# An antibody against a HigA-family antidote protein

A surface that mixes oily and polar groups poses a double problem: a partner must cover the hydrocarbon while compensating each polar atom for the water it loses. The target here, a bacterial addiction module antidote protein of the HigA family, presented such a surface to an antibody Fv. None of these antibodies was made or assayed, and all structures and binding effects are predictions.

Target sequence: MPNNSMRPIHAGEILREEFLKPLGLSVATLAEFLGIVPDHVHDIISGRCGIIADTALRLAQYFGNSPRFWLELQNTYERQLTKTAHFK

Starting antibody: VH: QVQLQESGPGLVKPSETLSLTCTVSGGSMSNYNWSWIRQPPGKGLEWIGYINDDEYTNYNPSLKSRVTISVDTAKNQFSLNLNSVTAADTAVYYCARQSQITPSSYRLRSGMDVWGQGTPVTVSS VL: DIVMTQSPLSLPVTPGEPASMSCRSSQSRLSSKGNPFLDWYLQKPGQSPQLLIYLVSKRFSGVSDRFSGSGSGTNFTLKISRVEAEDVGVYYCMQMLPNLYTFGPGTKVDIK

Modelled complex:
């Protein structure tokens, strides 16, 4: 049987792996388009900070997707984090 | 096959509101941005704005004060209202579909991949 | 204000020969170097625009491999390896920035 214990996946990991890497987009360049400091983008992609409503809006404006897309990624992570804590 | 068709009046008086509708057939509106673009006679293309299926909008800053784009997913339609028109708003108006960037290789496509045929609008007394 | 320019504005071509056109953004800051959102569109006479190239260099489905896009930063190129009569029309580049999608003025391709 495969192990179905999925680790929670932070929205910043999705941003790094599914957007920045495939597009060849650097943190510095993304931060400039979002109008936020590069350290904040680093914190998001490392999983130190979550994606909040203002950041979700800025990401959607640049990538041409919905703010809901980013917020739901973050909310799914936080719900999964709660479930993982209960398993312990 | 997804097809887009613009509809609305071809003549609008100055200071009035230009209203257009784009009807989407042969596909769902989900996971796309729905754009309006215009082309004045003998000139290039100008992006007006887009709306997506959860009603998030993004407008060209030069037009933002006069533009409203709306969507009706039950009717598979989206609409453009441009207020207080002048002769400078005379153009062919296009609707177009744009892929959203999402975490699948299919959804890493961008660009306006389906266009309506365009509808000419003249602003004149 | 971000301005897109295209060169040449008029490009007479001979069928069977290569053609090349360029697109340039007036944006000169760091962000211009890494923006992957650059498209090319063809508007044939009397038709709506059609997508040729997206993400600088990716051909849209059904587009001939005679078309290729390249570039980075503020300078982008569309090449046609061998021009055919059906390639006549106006070629537009478009850059997508937050809250600002900007078309170039177009390169009109005509047969000599």
């Amino acid at each position: 049987m495969p192990n179905n214990s999925m680790r929670p996946i932070h929205a910043g990991e999705i941003l790094r792996e599914e957007f920045l890497k495939p597009l060849g987009l650097s943190v510095a360049t993304l931060a400039e388009f979002l109008g936020i400091v590069p350290d904040h983008v680093h914190d998001i992609i490392s999983g130190r900070c979550g994606i909040i409503a203002d950041t979700a809006l800025r990401l959607a404006q640049y990538f041409g997707n919905s703010p809901r897309f980013w917020l739901e990624l973050q909310n799914t992570y936080e719900r999964q984090l709660t479930k993982t804590a209960h398993f312990k | 096959q997804v097809q887009l068709q613009e509809s609305g009046p071809g003549l609008v008086k100055p200071s009035e509101t230009l209203s257009l509708t784009c009807t989407v057939s042969g596909g769902s509106m989900s996971n796309y941005n729905w754009s309006w673009i215009r082309q004045p006679p003998g000139k290039g293309l100008e992006w007006i704005g887009y709306i997506n299926d959860d009603e998030y909008t993004n407008y060209n800053p030069s037009l933002k004060s006069r533009v409203t784009i709306s969507v009706d997913t039950a009717k598979n339609q989206f609409s453009l209202n441009l207020n207080s028109v002048t002769a400078a708003d005379t153009a062919v108006y296009y609707c177009a579909r744009q892929s959203q960037i999402t975490p699948s290789s299919y959804r890493l496509r961008s660009g306006m991949d389906v266009w309506g045929q365009g509808t000419p609008v003249t602003v004149s007394s | 204000d971000i301005v897109m320019t295209q060169s040449p504005l008029s490009l007479p071509v001979t069928p069977g020969e290569p053609a090349s056109m360029s697109c340039r953004s007036s944006q000169s800051r760091l962000s211009s170097k890494g923006n992957p959102f650059l498209d090319w569109y063809l508007q044939k006479p009397g038709q709506s625009p059609q997508l040729l190239i997206y993400l600088v260099s990716k051909r849209f489905s059904g587009v001939s491999d005679r078309f290729s896009g390249s570039g980075s930063g503020t300078n982008f190129t569309l090449k046609i390896s061998r021009v055919e009569a059906e390639d006549v029309g106006v070629y537009y580049c478009m850059q997508m920035l937050p809250n600002l999608y900007t078309f170039g003025p177009g390169t009109k391709v005509d047969i000599k």

Numbering runs sequentially along each chain. Antibody residues are marked heavy or light; all others belong to the target. Each design was built on, and compared with, the best so far, called the parent.

## Heavy p.Asp54Ser + p.Thr102Ser; light p.Ser31Asp

Heavy Asp54, in CDR-H2, hydrogen-bonded to Ser66 and formed a salt bridge with Arg68. Heavy Thr102 grazed Phe19, and light Ser31 lay against Glu32 and Phe33. Predicted affinity decreased sharply, and no reliable pose emerged. Removing a carboxylate from Arg68 and adding one beside Glu32 were both plausible electrostatic costs.

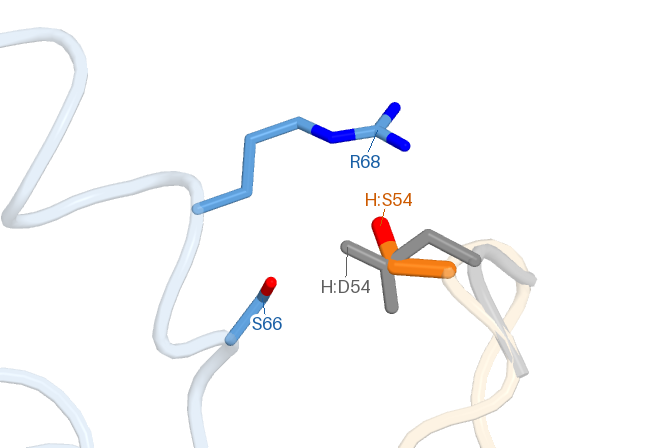
Heavy p.Asp54Ser near Ser66 and Arg68, laid onto the parent's pose, with the old side chain gray, the new orange and target residues blue. Here and below, any dashes link polar atoms that lie close in one sampled model; the description keeps to bonds found in a majority of the models.

## Heavy p.Tyr56Phe + p.Arg107Ser + p.Ser110Arg

Heavy Tyr56 rested on Leu57 and Pro67, while heavy Arg107 and Ser110, in CDR-H3, had no lasting contacts. The design was predicted to bind better and became the parent. Heavy Phe56 added Ala60 to its contacts, and heavy Ser107 stayed clear. Heavy Arg110 hydrogen-bonded to the Tyr62 backbone and lay against Phe63. Longer reach and a less polar ring may both have helped.

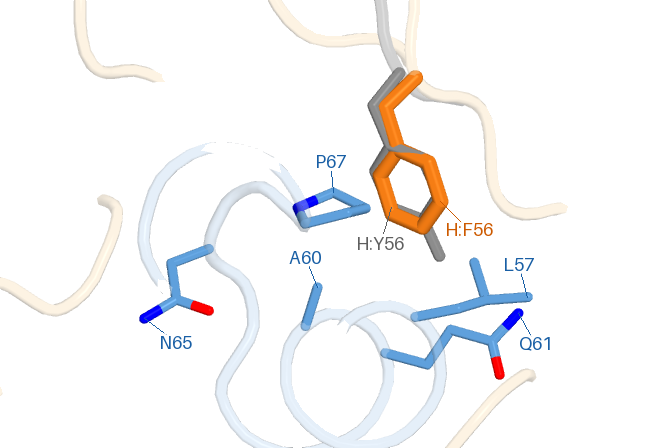
Heavy p.Tyr56Phe among Leu57, Ala60 and Pro67.

## Heavy p.Tyr106Lys + p.Leu108Met + p.Arg110Trp

Within CDR-H3, heavy Tyr106 brushed Glu18, heavy Leu108 met Leu23, and heavy Arg110 held the Tyr62 backbone. The predicted effect was strongly negative. Heavy Lys106 found no partner, heavy Met108 covered Pro22 and Leu23, and heavy Trp110 covered Phe63 and Gly64. The extra packing apparently could not repay the lost hydrogen bond.

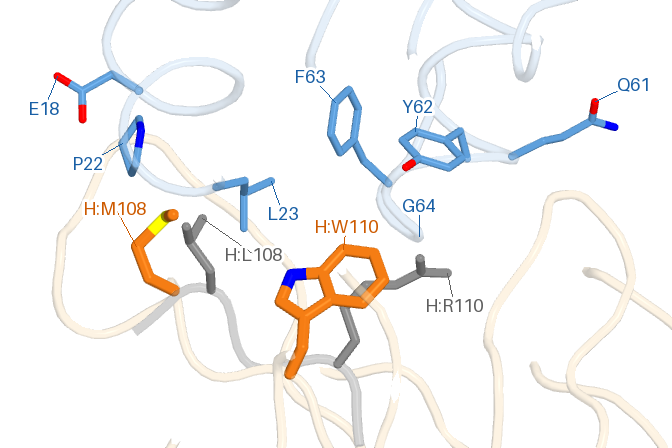
Heavy p.Arg110Trp + p.Leu108Met with Pro22, Leu23, Tyr62 and Phe63.

## Heavy p.Tyr106Phe; light p.Pro36Leu + p.Leu55Val

Light Pro36 (CDR-L1) and light Leu55 (CDR-L2) both contacted Leu23; heavy Tyr106 skimmed Glu18. Predicted affinity fell steeply, leaving the pose uncertain. Although all the new residues were hydrophobic, the fit around Leu23 may have depended on shape.

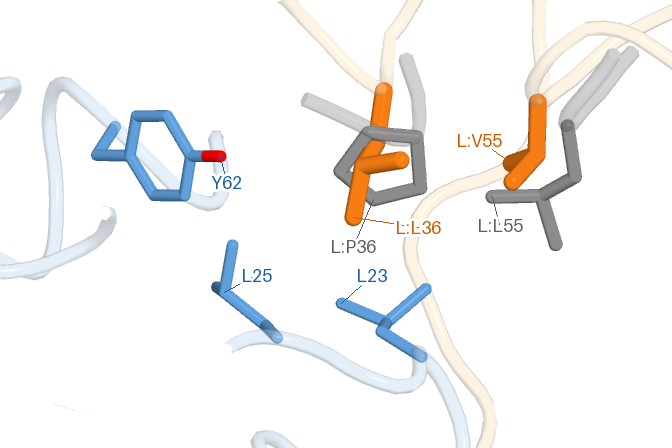
Light p.Pro36Leu + p.Leu55Val near Leu23 and Leu25.

## Heavy p.Asn33Pro + p.Tyr106Asn; light p.Leu55Ala

Heavy Asn33, in CDR-H1, hydrogen-bonded to the Gly64 backbone. Heavy Tyr106 bordered Glu18, and light Leu55 touched Leu23. This design was predicted to bind much worse. Heavy Pro33 only grazed Gly64, and the other new residues lost contact. Proline's lack of a donor and alanine's short reach probably contributed.

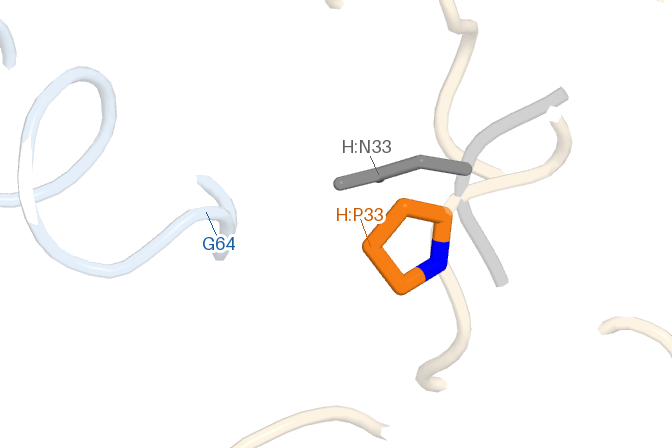
Heavy p.Asn33Pro beside Gly64.

## Heavy p.Asn33Leu + p.Leu108Met; light p.Pro36Leu

Heavy Asn33 bonded to Gly64, while heavy Leu108 and light Pro36 shared Leu23. A large decrease in predicted affinity followed. Heavy Leu33 lay on Gly64, heavy Met108 added Phe19, and light Leu36 added Leu25. However, hydrogen bonds to Gly64, Ser66 and Tyr62 disappeared, suggesting that packing had come at the expense of polar pairing.

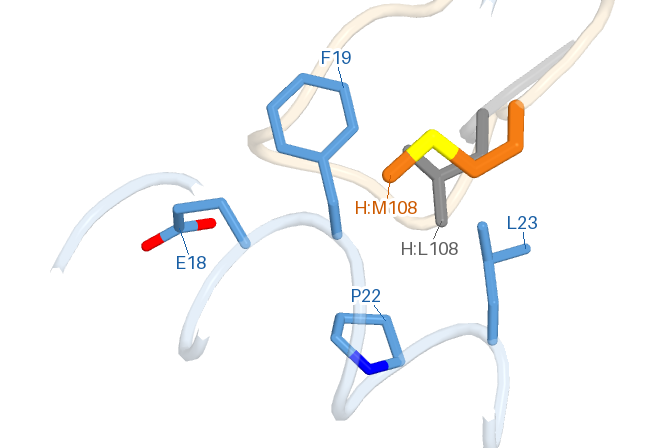
Heavy p.Leu108Met with Phe19, Pro22 and Leu23.

## Heavy p.Asn33Leu + p.Asn58Phe; light p.Pro98Ala

Light Pro98, in CDR-L3, nestled against Phe33, Gln61 and Tyr62. Heavy Asn33 bonded to Gly64, and heavy Asn58 brushed Gln61. The predicted effect was again strongly negative. All the new residues made only glancing contact, and heavy Asp54 lost its bond to Ser66. Alanine probably left the proline's niche underfilled.

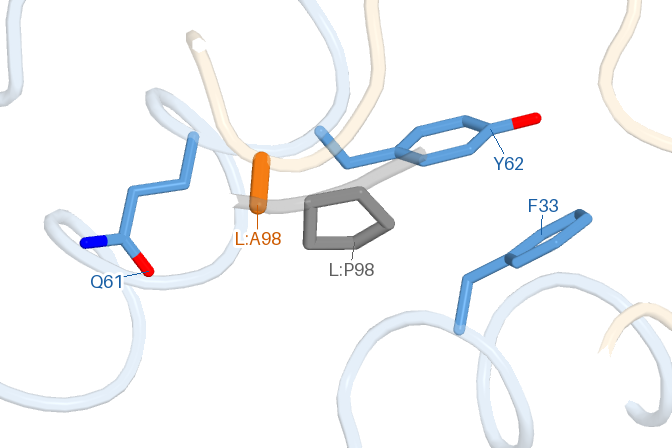
Light p.Pro98Ala facing Phe33, Gln61 and Tyr62.

## Heavy p.Phe56Val; light p.Pro36Asn + p.Phe37Tyr

Heavy Phe56 spanned Leu57, Ala60 and Pro67. Light Pro36 met Leu23, and light Phe37 lay among Leu23, Tyr62 and Phe63. Predicted affinity decreased greatly, and the pose shifted. Heavy Val56 kept only Ala60, light Asn36 grazed Pro22, and light Tyr37 left the aromatic pair for Pro22 and Leu23. Smaller or more polar groups seemed ill suited to these oily patches.

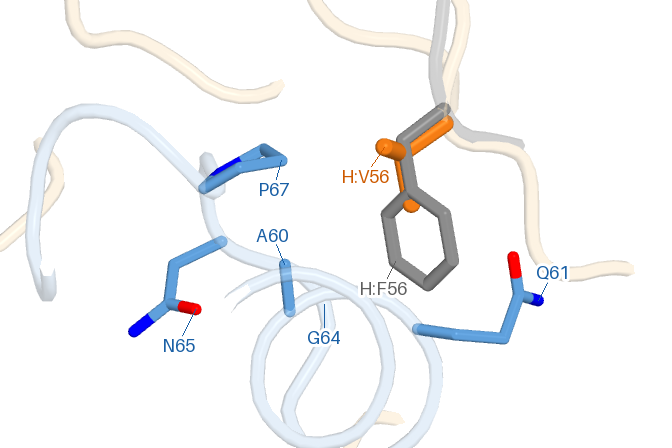
Heavy p.Phe56Val near Ala60 and Pro67, with the parent laid onto the new pose.

## Heavy p.Asn58Glu + p.Leu108Pro; light p.Pro98Leu

Heavy Asn58 skimmed Gln61, heavy Leu108 touched Leu23, and light Pro98 adjoined Phe33, Gln61 and Tyr62. The design was predicted to bind far worse, with no dependable pose. Proline restricts the backbone, so adding one and removing another may have reshaped both CDR3 loops.

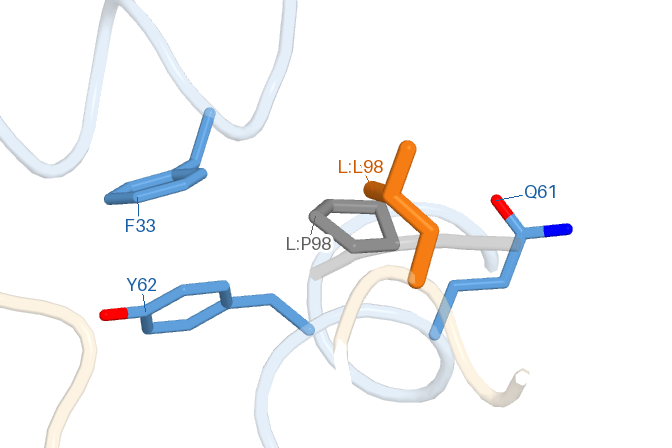
Light p.Pro98Leu near Phe33, Gln61 and Tyr62.

## Heavy p.Tyr50His; light p.Arg29Ser + p.Asn99Glu

Heavy Tyr50 grazed Ala60, Gln61 and Gly64. Light Arg29 formed a salt bridge with Glu32, and light Asn99 hydrogen-bonded to Gln61. Predicted affinity dropped markedly, and the complex could not be placed confidently. Serine could not supply the countercharge for Glu32, which was one possible cause.

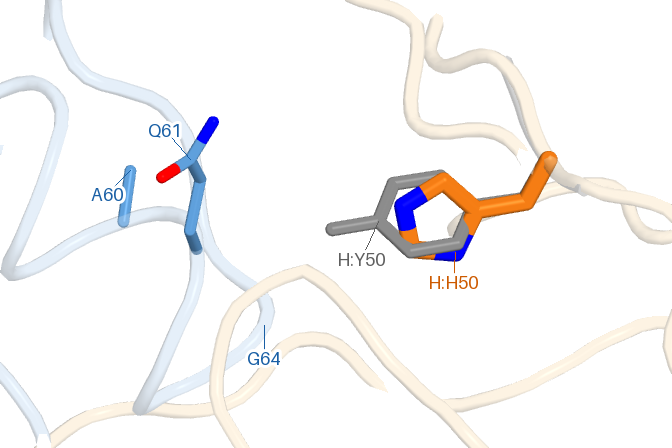
Heavy p.Tyr50His near Ala60, Gln61 and Gly64, laid onto the parent's pose.

## Light p.Arg29His + p.Ser32Arg + p.Pro36Val

In CDR-L1, light Arg29 paired with Glu32, light Ser32 brushed Phe33, and light Pro36 contacted Leu23. The predicted effect was large and negative. Light His29 and light Arg32 held no contacts, and light Val36 scarcely reached Leu23. A positive charge elsewhere in the loop apparently did not substitute for the salt bridge.

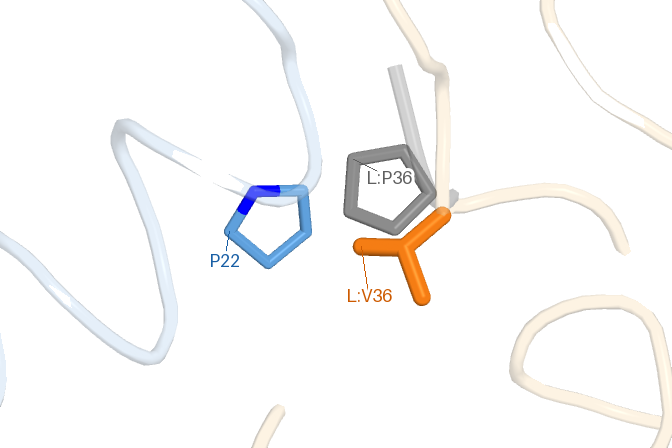
Light p.Pro36Val near Pro22, with the parent laid onto the new pose.

## Heavy p.Arg110Asn; light p.Asn35Tyr + p.Phe37Tyr

These positions converged on Tyr62: heavy Arg110 bonded to its backbone, light Asn35 also hydrogen-bonded to it, and light Phe37 lay against it. Predicted affinity decreased severely, and no credible pose remained. A shortened donor and two bulkier side chains probably disturbed this close arrangement.

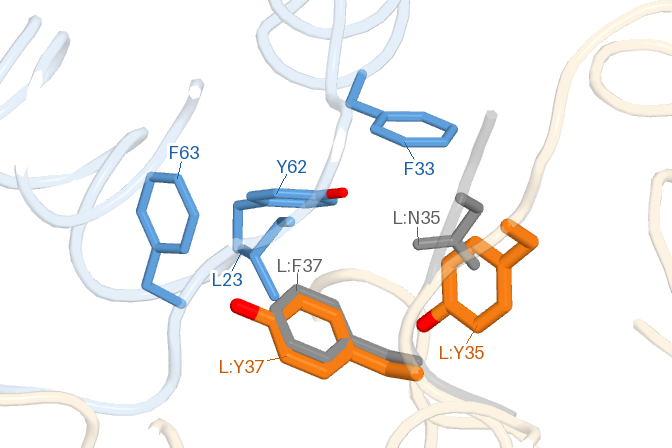
Light p.Asn35Tyr + p.Phe37Tyr with Leu23, Phe33, Tyr62 and Phe63.

## Heavy p.Leu108Tyr; light p.Ser32Gly + p.Phe37Asn

Heavy Leu108 and light Phe37 flanked Leu23, the latter also reaching Tyr62 and Phe63; light Ser32 skimmed Phe33. The result was predicted to bind much worse, its pose unresolved. A small amide was likely a poor substitute for a ring in such hydrophobic surroundings.

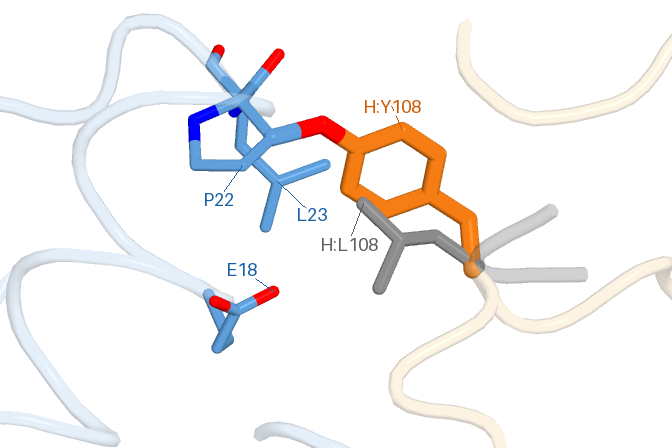
Heavy p.Leu108Tyr near Glu18, Pro22 and Leu23.

## Heavy p.Asn33Leu; light p.Leu97Ile + p.Pro98Ala

Heavy Asn33 bonded to Gly64, and light Leu97 and Pro98 both leaned on Phe33. Predicted affinity fell substantially, without a trustworthy pose. Heavy Leu33 and light Ala98 had already appeared together in a weaker design, so the isoleucine was not necessarily responsible.

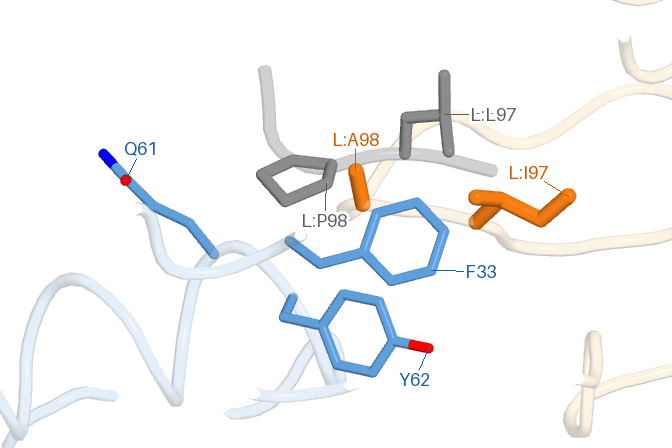
Light p.Pro98Ala + p.Leu97Ile near Phe33, Gln61 and Tyr62.

## Heavy p.Tyr50Ile + p.Asp54Tyr; light p.Arg29Glu

Heavy Asp54 and light Arg29 formed salt bridges with Arg68 and Glu32, respectively; heavy Tyr50 bordered Ala60, Gln61 and Gly64. The predicted effect was heavily negative. Heavy Tyr54 lay on Ser66 and Arg68 without polar bonds, while heavy Ile50 and light Glu29 lost contact. Forfeiting both ion pairs was the likeliest cost.

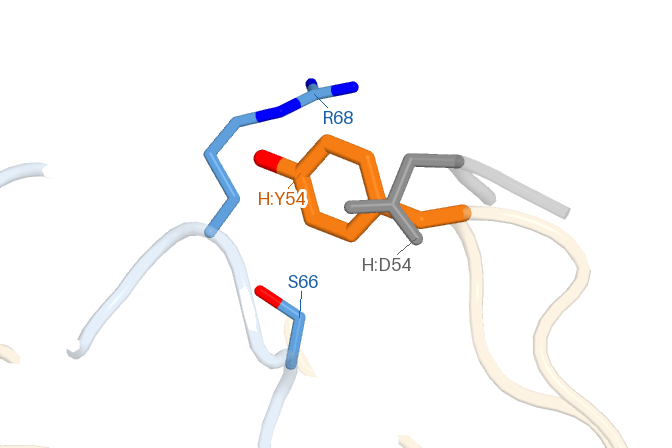
Heavy p.Asp54Tyr beside Ser66 and Arg68.

## Heavy p.Arg110Thr; light p.Met96Ile + p.Pro98Tyr

Heavy Arg110 engaged Tyr62 and Phe63, light Pro98 touched Phe33, Gln61 and Tyr62, and light Met96 had no steady partner. Predicted affinity decreased sharply. Neither heavy Thr110 nor light Ile96 engaged the target, and light Tyr98 retained only Phe33. Threonine was presumably too short, and tyrosine the wrong shape.

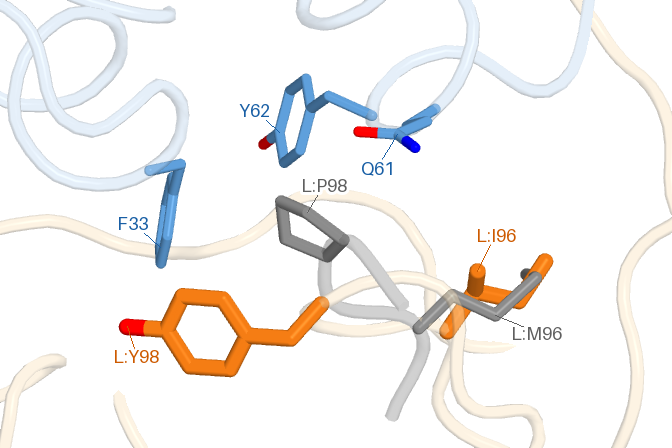
Light p.Pro98Tyr + p.Met96Ile with Phe33, Gln61 and Tyr62.

## Heavy p.Thr102Ser + p.Arg109Asn; light p.Leu97Gly

Heavy Thr102 and Arg109 had no stable contacts in the parent, whereas light Leu97 rested on Phe33. Predicted affinity increased, and this design became the parent. The new heavy residues remained unengaged, light Gly97 merely brushed Gln61, and light Pro98 lost Gln61. The contacts did not explain the gain; the loops may have settled more easily.

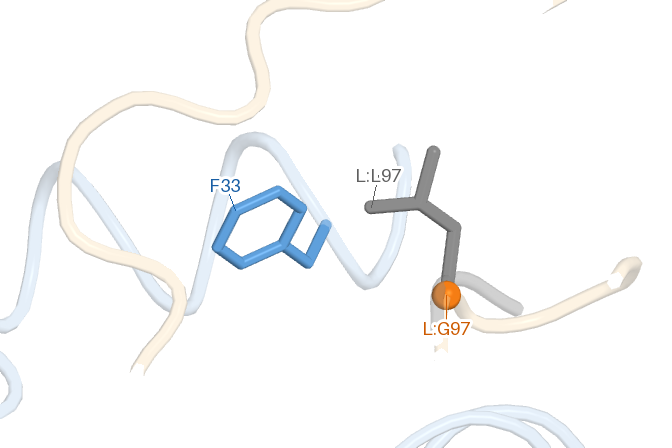
Light p.Leu97Gly near Phe33.

## Heavy p.Arg110Lys; light p.Pro98Thr + p.Asn99Gly

Heavy Arg110 now bonded to the backbones of both Tyr62 and Phe63. Light Pro98 lay on Tyr62, and light Asn99 grazed Gln61. The design was predicted to bind far worse. Light Gly99 gained a backbone hydrogen bond with Gln61, but light Thr98 made only faint contacts and heavy Lys110 disengaged. Lysine kept the charge, suggesting that arginine's broad guanidinium mattered.

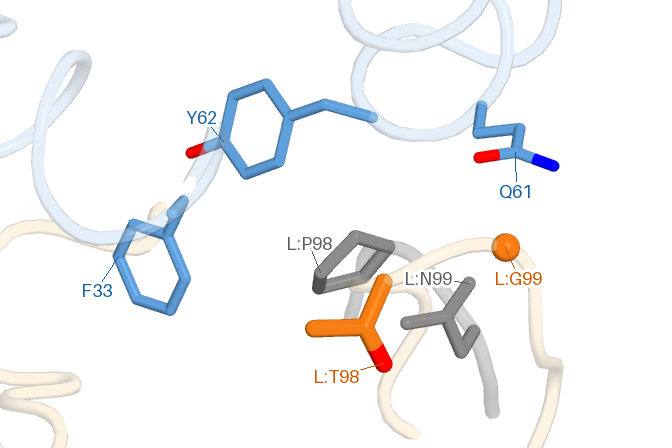
Light p.Pro98Thr + p.Asn99Gly with Phe33, Gln61 and Tyr62.

## What the target asked of a binder

The best design carried heavy p.Tyr56Phe + p.Thr102Ser + p.Arg107Ser + p.Arg109Asn + p.Ser110Arg and light p.Leu97Gly. It was predicted to bind far better than the starting antibody, with a confidently modelled interface.

Final antibody: VH: QVQLQESGPGLVKPSETLSLTCTVSGGSMSNYNWSWIRQPPGKGLEWIGYINDDEFTNYNPSLKSRVTISVDTAKNQFSLNLNSVTAADTAVYYCARQSQISPSSYSLNRGMDVWGQGTPVTVSS VL: DIVMTQSPLSLPVTPGEPASMSCRSSQSRLSSKGNPFLDWYLQKPGQSPQLLIYLVSKRFSGVSDRFSGSGSGTNFTLKISRVEAEDVGVYYCMQMGPNLYTFGPGTKVDIK

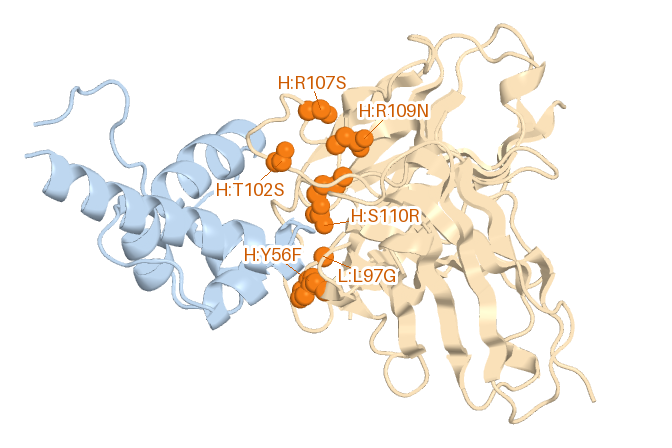
The final complex, with the target pale blue, the antibody pale orange and side chains differing from the start as orange spheres.

Because replacements always came in groups, single-position preferences remained inferences. The predictions favored close-fitting hydrophobes: heavy Phe56 over Leu57, Ala60 and Pro67; heavy Leu108 and light Pro36, Phe37 and Leu55 around Leu23; and light Pro98 against Tyr62. Heavy Ile101 and Pro103, never varied, covered Phe19 and Phe69.

They also favored well-placed polar partners: heavy Arg110 for the Tyr62 and Phe63 backbone, heavy Asn33 for the Gly64 backbone, light Asn35 for Tyr62, and the carboxylate of heavy Asp54 for Ser66 and Arg68. Light Arg29 was retained, although its salt bridge was absent from the final model.

The changes to avoid, by these predictions, were trading hydrogen bonds for bulk, placing acids near Glu32, making the residues around Leu23 more polar, and replacing light Pro36 or Pro98.